Nanobody variants against ketohydroxyglutarate aldolase

Target, ketohydroxyglutarate aldolase from Actinophytocola sp.: MVGQDWSRLPDQSRRSGVEHVLVSVADEALAEMSAVVDALRRAGLAVTEVLPSVGVVTGTVDSDTMPSLSAVPGVLAVEPDRGIQLPPPDSPVQ

Starting nanobody, numbered sequentially along the chain: QVQLVESGGGLVQAGGSLRLSCAASGRTDSIESMGWFRQAPGKERDIVAAIDWSGGHTYYADSVKGRFTISRDNAKNTVYLQMNSLKPEDTAVYYCNAVLYDPRTGRYTASWGQGTQVTVSS

Predicted starting complex, target first:
């Protein structure tokens, strides 16, 4: 997001706060889908899948960064990816 | 739904000051943060400053640190950007932004103002 030189004290707990997210792209931005995806990557989204016909990008992001993805131009909404199992590794199927 | 109304833009000489205001109305209980972005012609929209609504933590882009101050008035649902020591490179359309959170779904959305022009002449 904002890589500043005084981020010299990164919060080590940030690694444990990875969120699986679904990003909805606004209809008027679908023609610029690749630019929206590039901006999402620069904002910290590790893209898993791009579904351009339905205007969806899925991936992972640090939990502290998740809200700021919604301010990427062309983004309609950011929400938890409901297809992701909630518990950590070895979780039972729900 | 949150609607944002910006004011305070205009033409100013280099070294001068302007104060931008952005008033939020509607479902303002959903606001998590507010901030300012700017876009110069031919450039991408970039963050300028942001403030968390409950905690008051602020962020500033390096290019404006020490010159711009973001503040809020929660009672009026309004955010301000005090811009001092303005430079020609600050010329841009300034957009107010609100990040909204729905705790029932975990969904984040954004609302944007219409933009206000700031022009700094040399």
């Amino acid at each position: 997001m904002v890589g500043q030189d005084w981020s010299r004290l990164p919060d080590q707990s940030r690694r444990s706060g990875v969120e699986h997210v679904l990003v909805s792209v606004a209809d008027e931005a679908l023609a610029e889908m690749s630019a929206v995806v590039d901006a999402l990557r620069r904002a910290g989204l590790a893209v898993t899948e791009v579904l351009p016909s339905v205007g969806v990008v899925t991936g992972t992001v640090d939990s502290d960064t998740m809200p700021s993805l919604s301010a990427v131009p062309g983004v309609l909404a950011v929400e938890p990816d409901r297809g992701i199992q909630l518990p950590p590794p070895d979780s039972p199927v729900q | 739904q949150v609607q944002l109304v910006e004011s305070g833009g205009g033409l100013v000489q280099a070294g001068g000051s302007l104060r931008l205001s952005c008033a939020a109305s509607g479902r303002t209980d959903s606001i998590e943060s507010m901030g300012w972005f700017r876009q110069a012609p031919g450039k991408e929209r970039d963050i300028v400053a942001a403030i968390d609504w409950s905690g008051g933590h602020t962020y500033y882009a390096d290019s404006v640190k020490g010159r711009f101050t973001i503040s809020r008035d929660n009672a009026k649902n309004t955010v301000y950007l005090q811009m001092n020591s303005l430079k020609p490179e600050d010329t841009a359309v300034y957009y107010c932004n609100a990040v909204l959170y729905d705790p029932r779904t975990g969904r984040y959305t954004a609302s944007w103002g219409q933009g206000t022009q700031v022009t700094v002449s040399s």

All structures and binding outcomes here are predictions, with no measurements behind them.

1. The first variant carries Y59R and Y108N. Binder Y59 in CDR2 rests on target V2, while Y108 in CDR3 lies against target M66 and P67 and pairs its backbone with V78. On evaluation, this binder is predicted to bind far more weakly than the starting design. No reliable pose emerges, possibly because aromatic packing is lost.

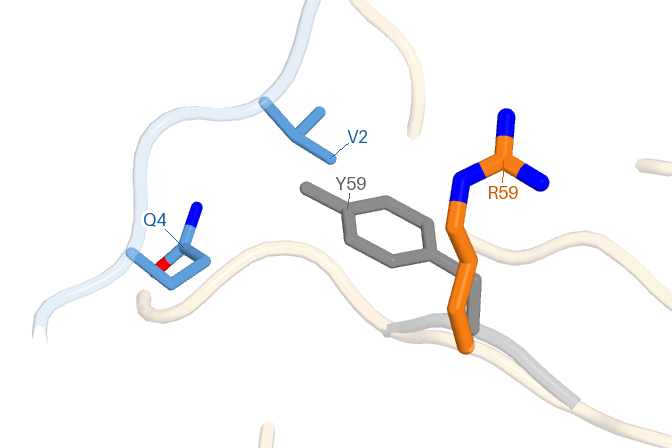
Y59R on the earlier pose near target V2 and Q4, with the old side chain gray, the new orange and target residues blue. Dashes in these pictures mark polar contacts in a single prediction; a bond that most other predictions lack is treated as absent in the text.

2. Y59W, R107Q, Y108H and T109R replace both tyrosines again, plus R107, which touches target A77 and E79, and T109, which touches A77. Upon these changes, the complex is expected to form far less readily. Its geometry is uncertain, but altering three consecutive CDR3 contact residues plausibly disrupts the loop's fit.

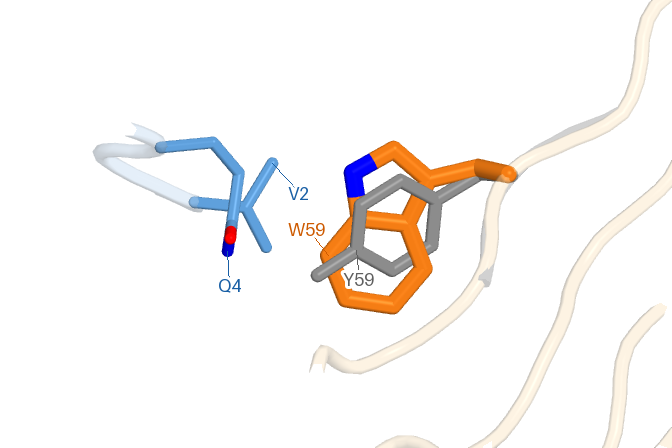
Y59W on the earlier pose, near target V2 and Q4.

3. Y108W and A110L enlarge the ring against target M66 and P67 and the alanine that grazes target S70 and A71. In silico, the pair should lower affinity sharply. The binder has no dependable placement; leucine may be too bulky beside the target helix, though its effect is not isolated.

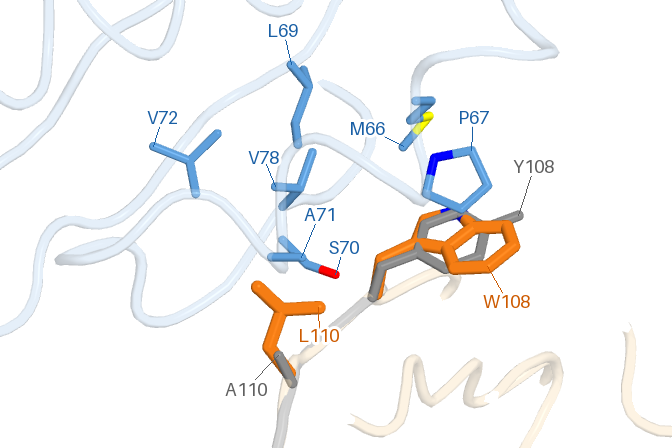
Y108W and A110L on the earlier pose, near target M66, P67, S70 and A71.

4. T58E changes a CDR2 residue with no lasting target contact, and A110S changes the alanine beside target S70 and A71. The variant's predicted affinity increases, making it the running best. The pose shifts, and binder S110 hydrogen-bonds to both the backbone and side chain of target S70, while binder E58 stays unengaged. The small added hydroxyl is the likelier contributor, but both changes carry forward.

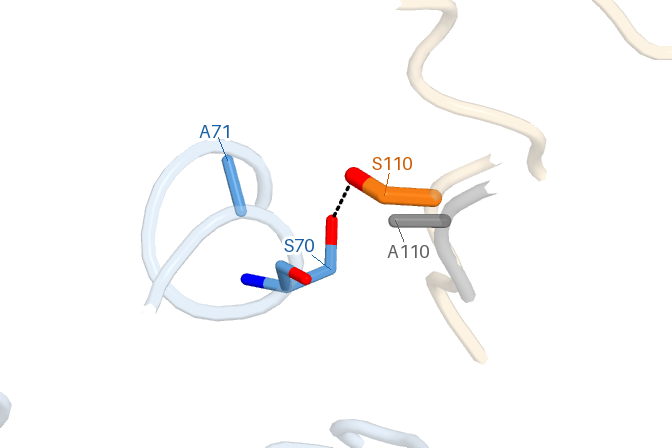
A110S beside target S70 and A71.

5. G106R replaces a CDR3 glycine that brushes target M66, V78, E79 and P80, and S110D replaces the serine bonded to target S70. Their effect on binding: probable severe impairment. No convincing pose is found. Aspartate may be costly to bury and cannot donate hydrogen bonds as serine does, and arginine may crowd the loop.

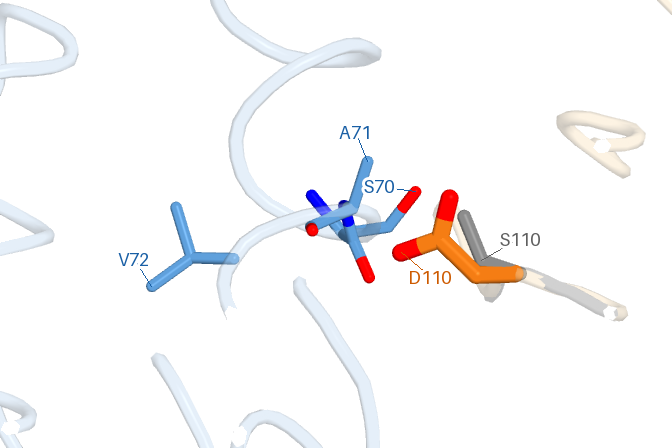
S110D on the earlier pose, near target S70, A71 and V72.

6. V99Y, R107K, T109S and S110R all fall in CDR3. Binder V99 touches target P67, R107 meets target A77 and E79, and T109 touches A77 and, like S110, hydrogen-bonds to target S70. Once evaluated, this binder is predicted to bind much more weakly than the running best. Its contacts cannot be trusted, but large side chains at 99 and 110 could obstruct the helix.

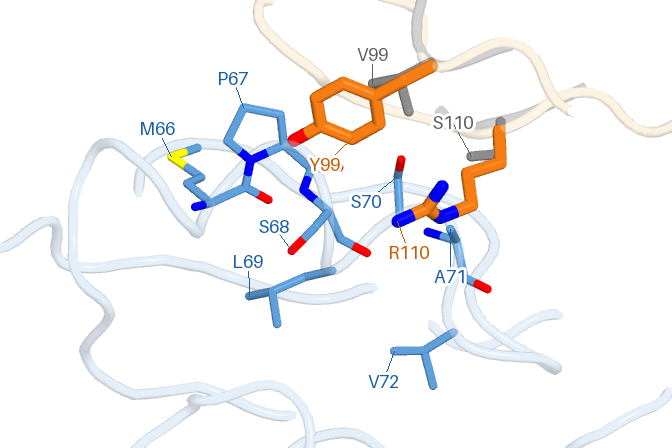
S110R and V99Y on the earlier pose, near target P67, S70 and A71.

7. H57Y changes a CDR2 histidine with no stable target contact, and V99I extends the valine on target P67. With these changes, the complex is expected to form more readily, and both enter the running best. In a shifted pose, binder Y57 lies against target W6, L9 and P10, while I99 meets target W6 and P67. Added nonpolar packing probably helps, though neither change is tested alone.

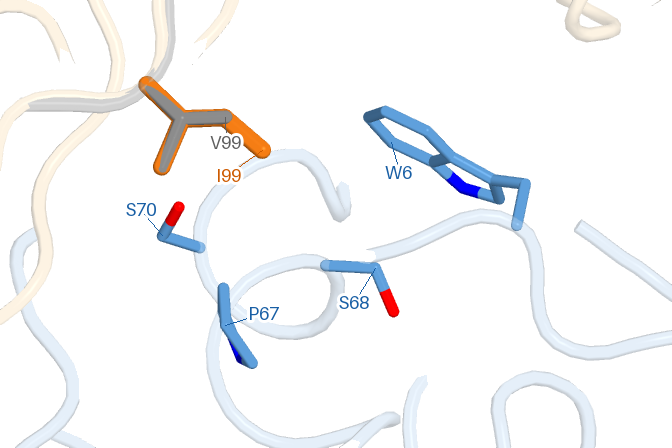
V99I near target W6 and P67, with the old binder laid onto the new pose.

8. I99A and T109S trim the isoleucine on target W6 and P67 and the threonine on target A77. In silico, this should greatly reduce affinity. Binder S109 still touches A77, but A99 loses P67 and only grazes W6. The pose moves, separating binder Y57 from target L9 and binder Y59 from target W6. Alanine seems too short to support this packing.

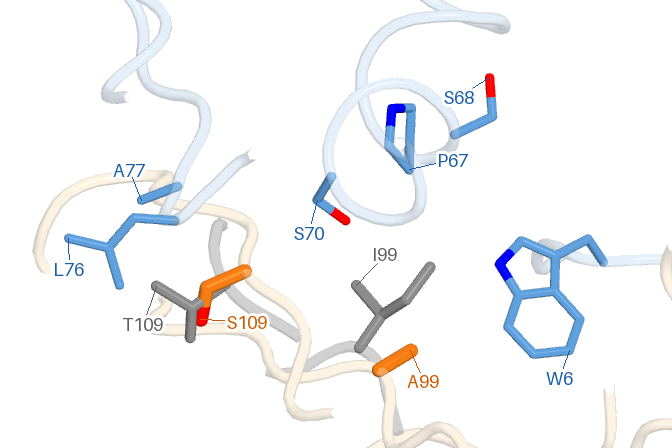
T109S and I99A near target W6, P67 and A77.

9. S33L, Y57W, Y108V and S110Q span all three CDRs. Binder S33 skims target W6, Y57 covers target W6, L9 and P10, and Y108 and S110 engage target M66, P67, V78 and S70. The variant's computed affinity decreases steeply. Without a credible pose, lost ring packing at 108 and crowding at 110 remain conjectures.

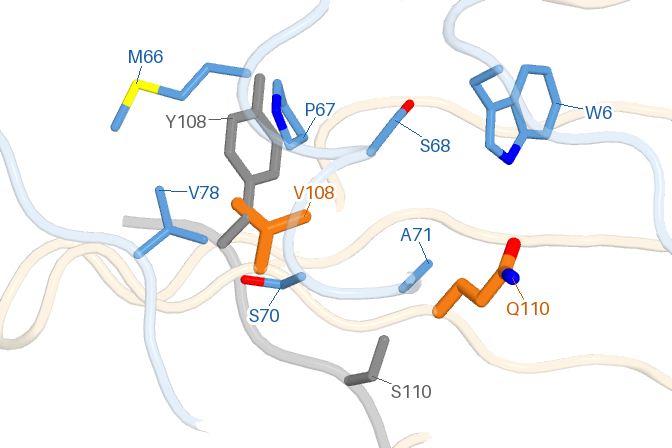
Y108V and S110Q near target M66, P67, S70 and V78.

10. E32R, Y57H, T109S and S110T alter a CDR1 glutamate salt-bridged to target R8, the tyrosine on target W6, L9 and P10, and the residues meeting target A77 and S70. The result for binding: probable major impairment. The pose is unresolved. Arginine could repel target R8, and threonine's extra methyl may fit poorly at binder position 110.

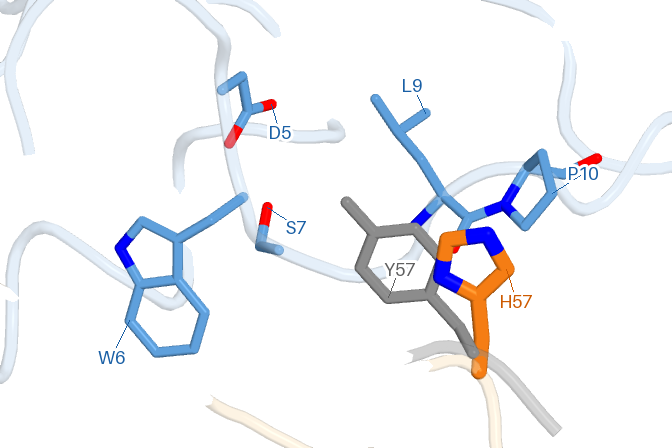
Y57H on the earlier pose, near target W6, L9 and P10.

11. Y57F and Y59F remove hydroxyls from tyrosines that both touch target W6, while T105I and G106N replace residues that brush target P80. Evaluation predicts weaker binding than for the running best. As the pose shifts, binder F59 meets target Q4, D5 and W6 and N106 meets target P80, but I105 makes no lasting contact and F57 merely grazes target L9. The packing lost at 57 may outweigh the gains.

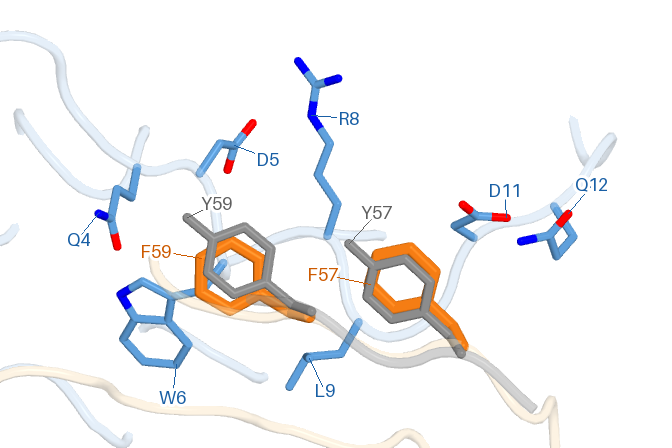
Y57F and Y59F near target Q4, D5, W6 and L9.

12. D52S, Y57W, T105Q and R107P come together. Binder D52 and T105 lightly touch target R8 and P80, respectively; Y57 sits on target W6, L9 and P10, and R107 on target A77 and E79. Upon these changes, the modelled complex forms much less readily. No pose is dependable, although proline could distort the backbone next to where binder Y108 pairs with target V78.

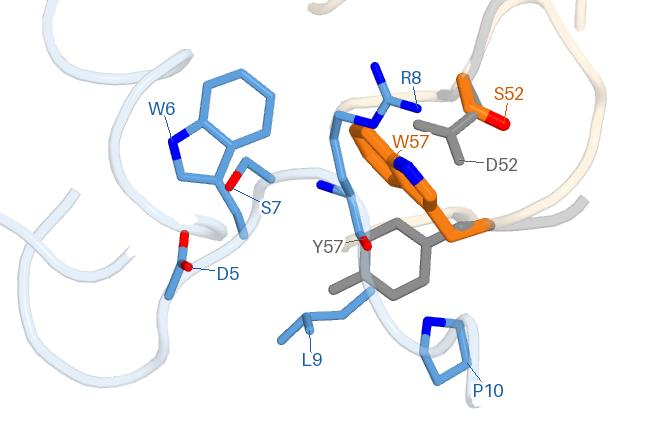
Y57W and D52S on the earlier pose, near target W6, R8, L9 and P10.

13. T105W, G106A, Y108V and S110P change two residues skimming target P80, the ring on target M66 and P67, and the serine bonded to target S70. In silico, they should lower affinity substantially. The placement is uncertain. Valine lacks the ring's broad surface and proline lacks the hydroxyl, so both helix contacts may suffer.

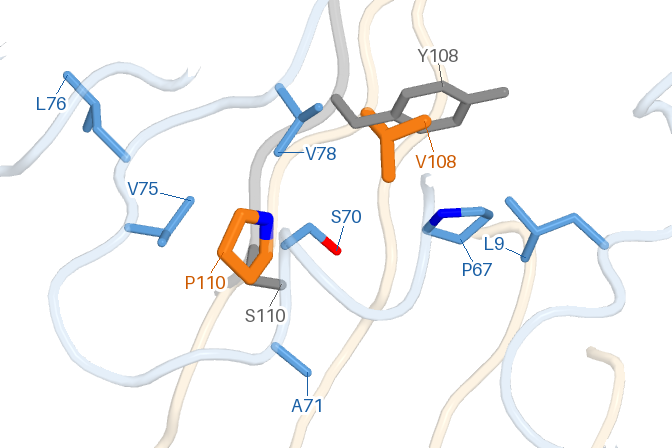
Y108V and S110P near target P67, S70, A71 and V78.

14. Y57F and I99E alter the tyrosine on target W6, L9 and P10 and the isoleucine on target W6 and P67. The variant's predicted affinity falls far below that of the running best. No trustworthy pose results, perhaps because glutamate brings a charge into a nonpolar contact.

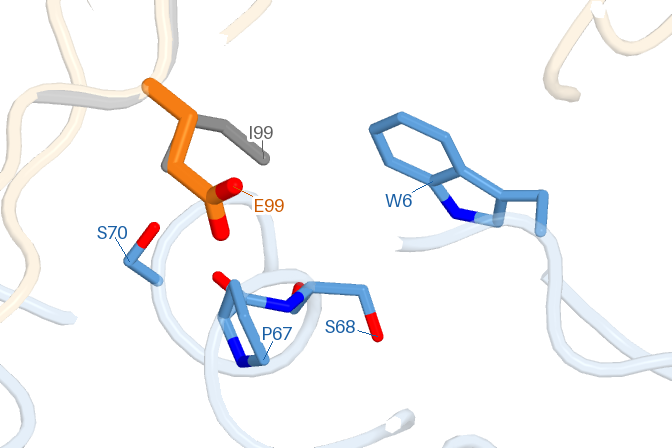
I99E on the earlier pose, near target W6 and P67.

15. Y57W, G106Y, R107F and Y108W introduce new aromatic rings. The old residues touch, respectively, the target's W6 region, P80 and its neighbours (lightly), A77 and E79, and M66, P67 and V78. The effect on binding: probable large impairment. In a shifted pose, binder F107 and W108 keep their predecessors' contacts and Y106 rests on target P80, while W57 retains only target W6. Losing target L9 and P10 may matter, but the contacts do not explain so large a drop.

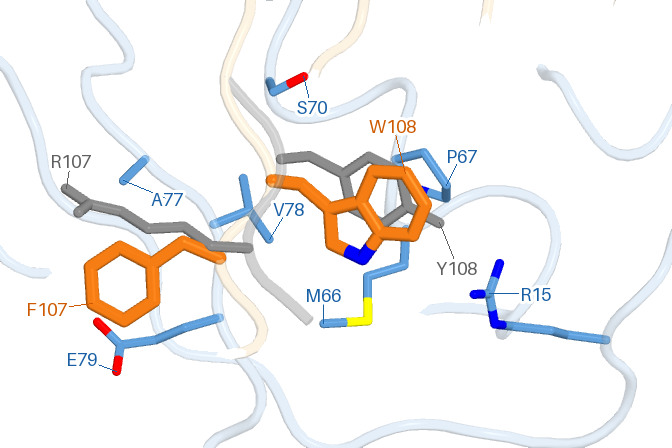
Y108W and R107F near target M66, P67, A77, V78 and E79.

16. E32W, S54A, N97H and Y101R replace the glutamate paired with target R8, an asparagine grazing target A71, and two residues, S54 and Y101, without stable contacts. On evaluation, this binder is predicted to bind more strongly than the running best, and all four changes are kept. The pose shifts: binder W32 lies on target P67, H97 on target A71, and S110 gains packing against target S70. The R8 salt bridge disappears, as does one between binder E44 and target R42. Fuller helix coverage plausibly compensates, though no single change can be credited.

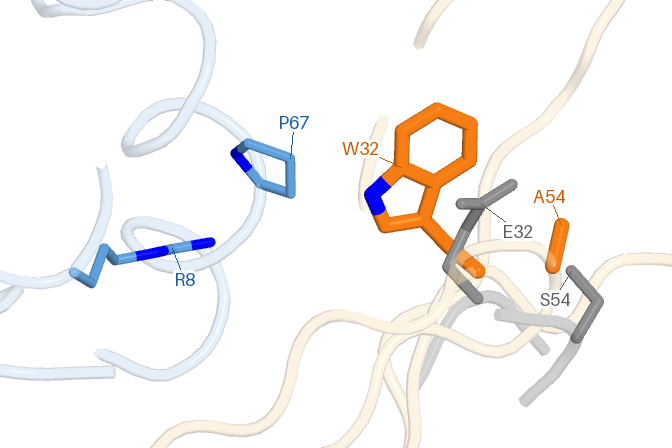
E32W and S54A with target R8 and P67.

The best design overall is variant 16, predicted to bind far more strongly than the start. It carries E32W, S54A, H57Y, T58E, N97H, V99I, Y101R and A110S.

Final sequence: QVQLVESGGGLVQAGGSLRLSCAASGRTDSIWSMGWFRQAPGKERDIVAAIDWAGGYEYYADSVKGRFTISRDNAKNTVYLQMNSLKPEDTAVYYCHAILRDPRTGRYTSSWGQGTQVTVSS

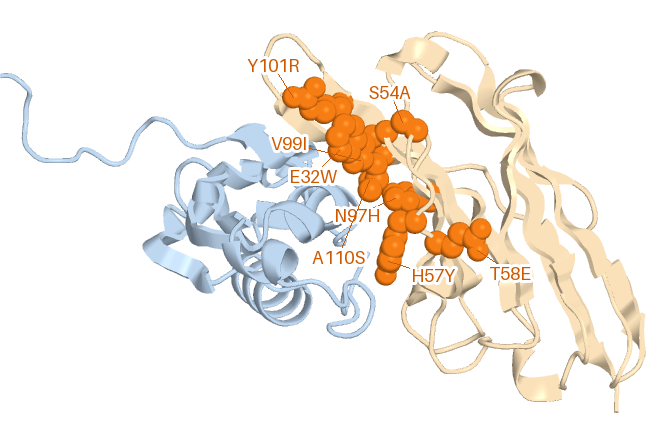
The final complex, with the target pale blue, the binder pale orange and side chains that differ from the start as orange spheres.

The predictions favor a binder that covers the target's M66 to A71 helix and the strand at A77 to E79. On the helix, they favor aromatic or branched nonpolar side chains (binder W32, I99 and Y108) around target P67, rings (H97 and framework W112) on target A71, and a small hydroxyl (S110) bonded to target S70 and the A71 backbone. Along the strand, binder Y108 pairs its backbone with target V78, R107 and T109 rest on target A77, and R107 forms a salt bridge with target E79. Tyrosine is favored at binder position 57, against target L9.

The predictions disfavor variants that replace Y57, R107, Y108 or T109, put alanine, glutamate or tyrosine at 99, enlarge G106, or go beyond serine's size at 110. Every variant combines several changes, so these preferences for individual positions remain inferences.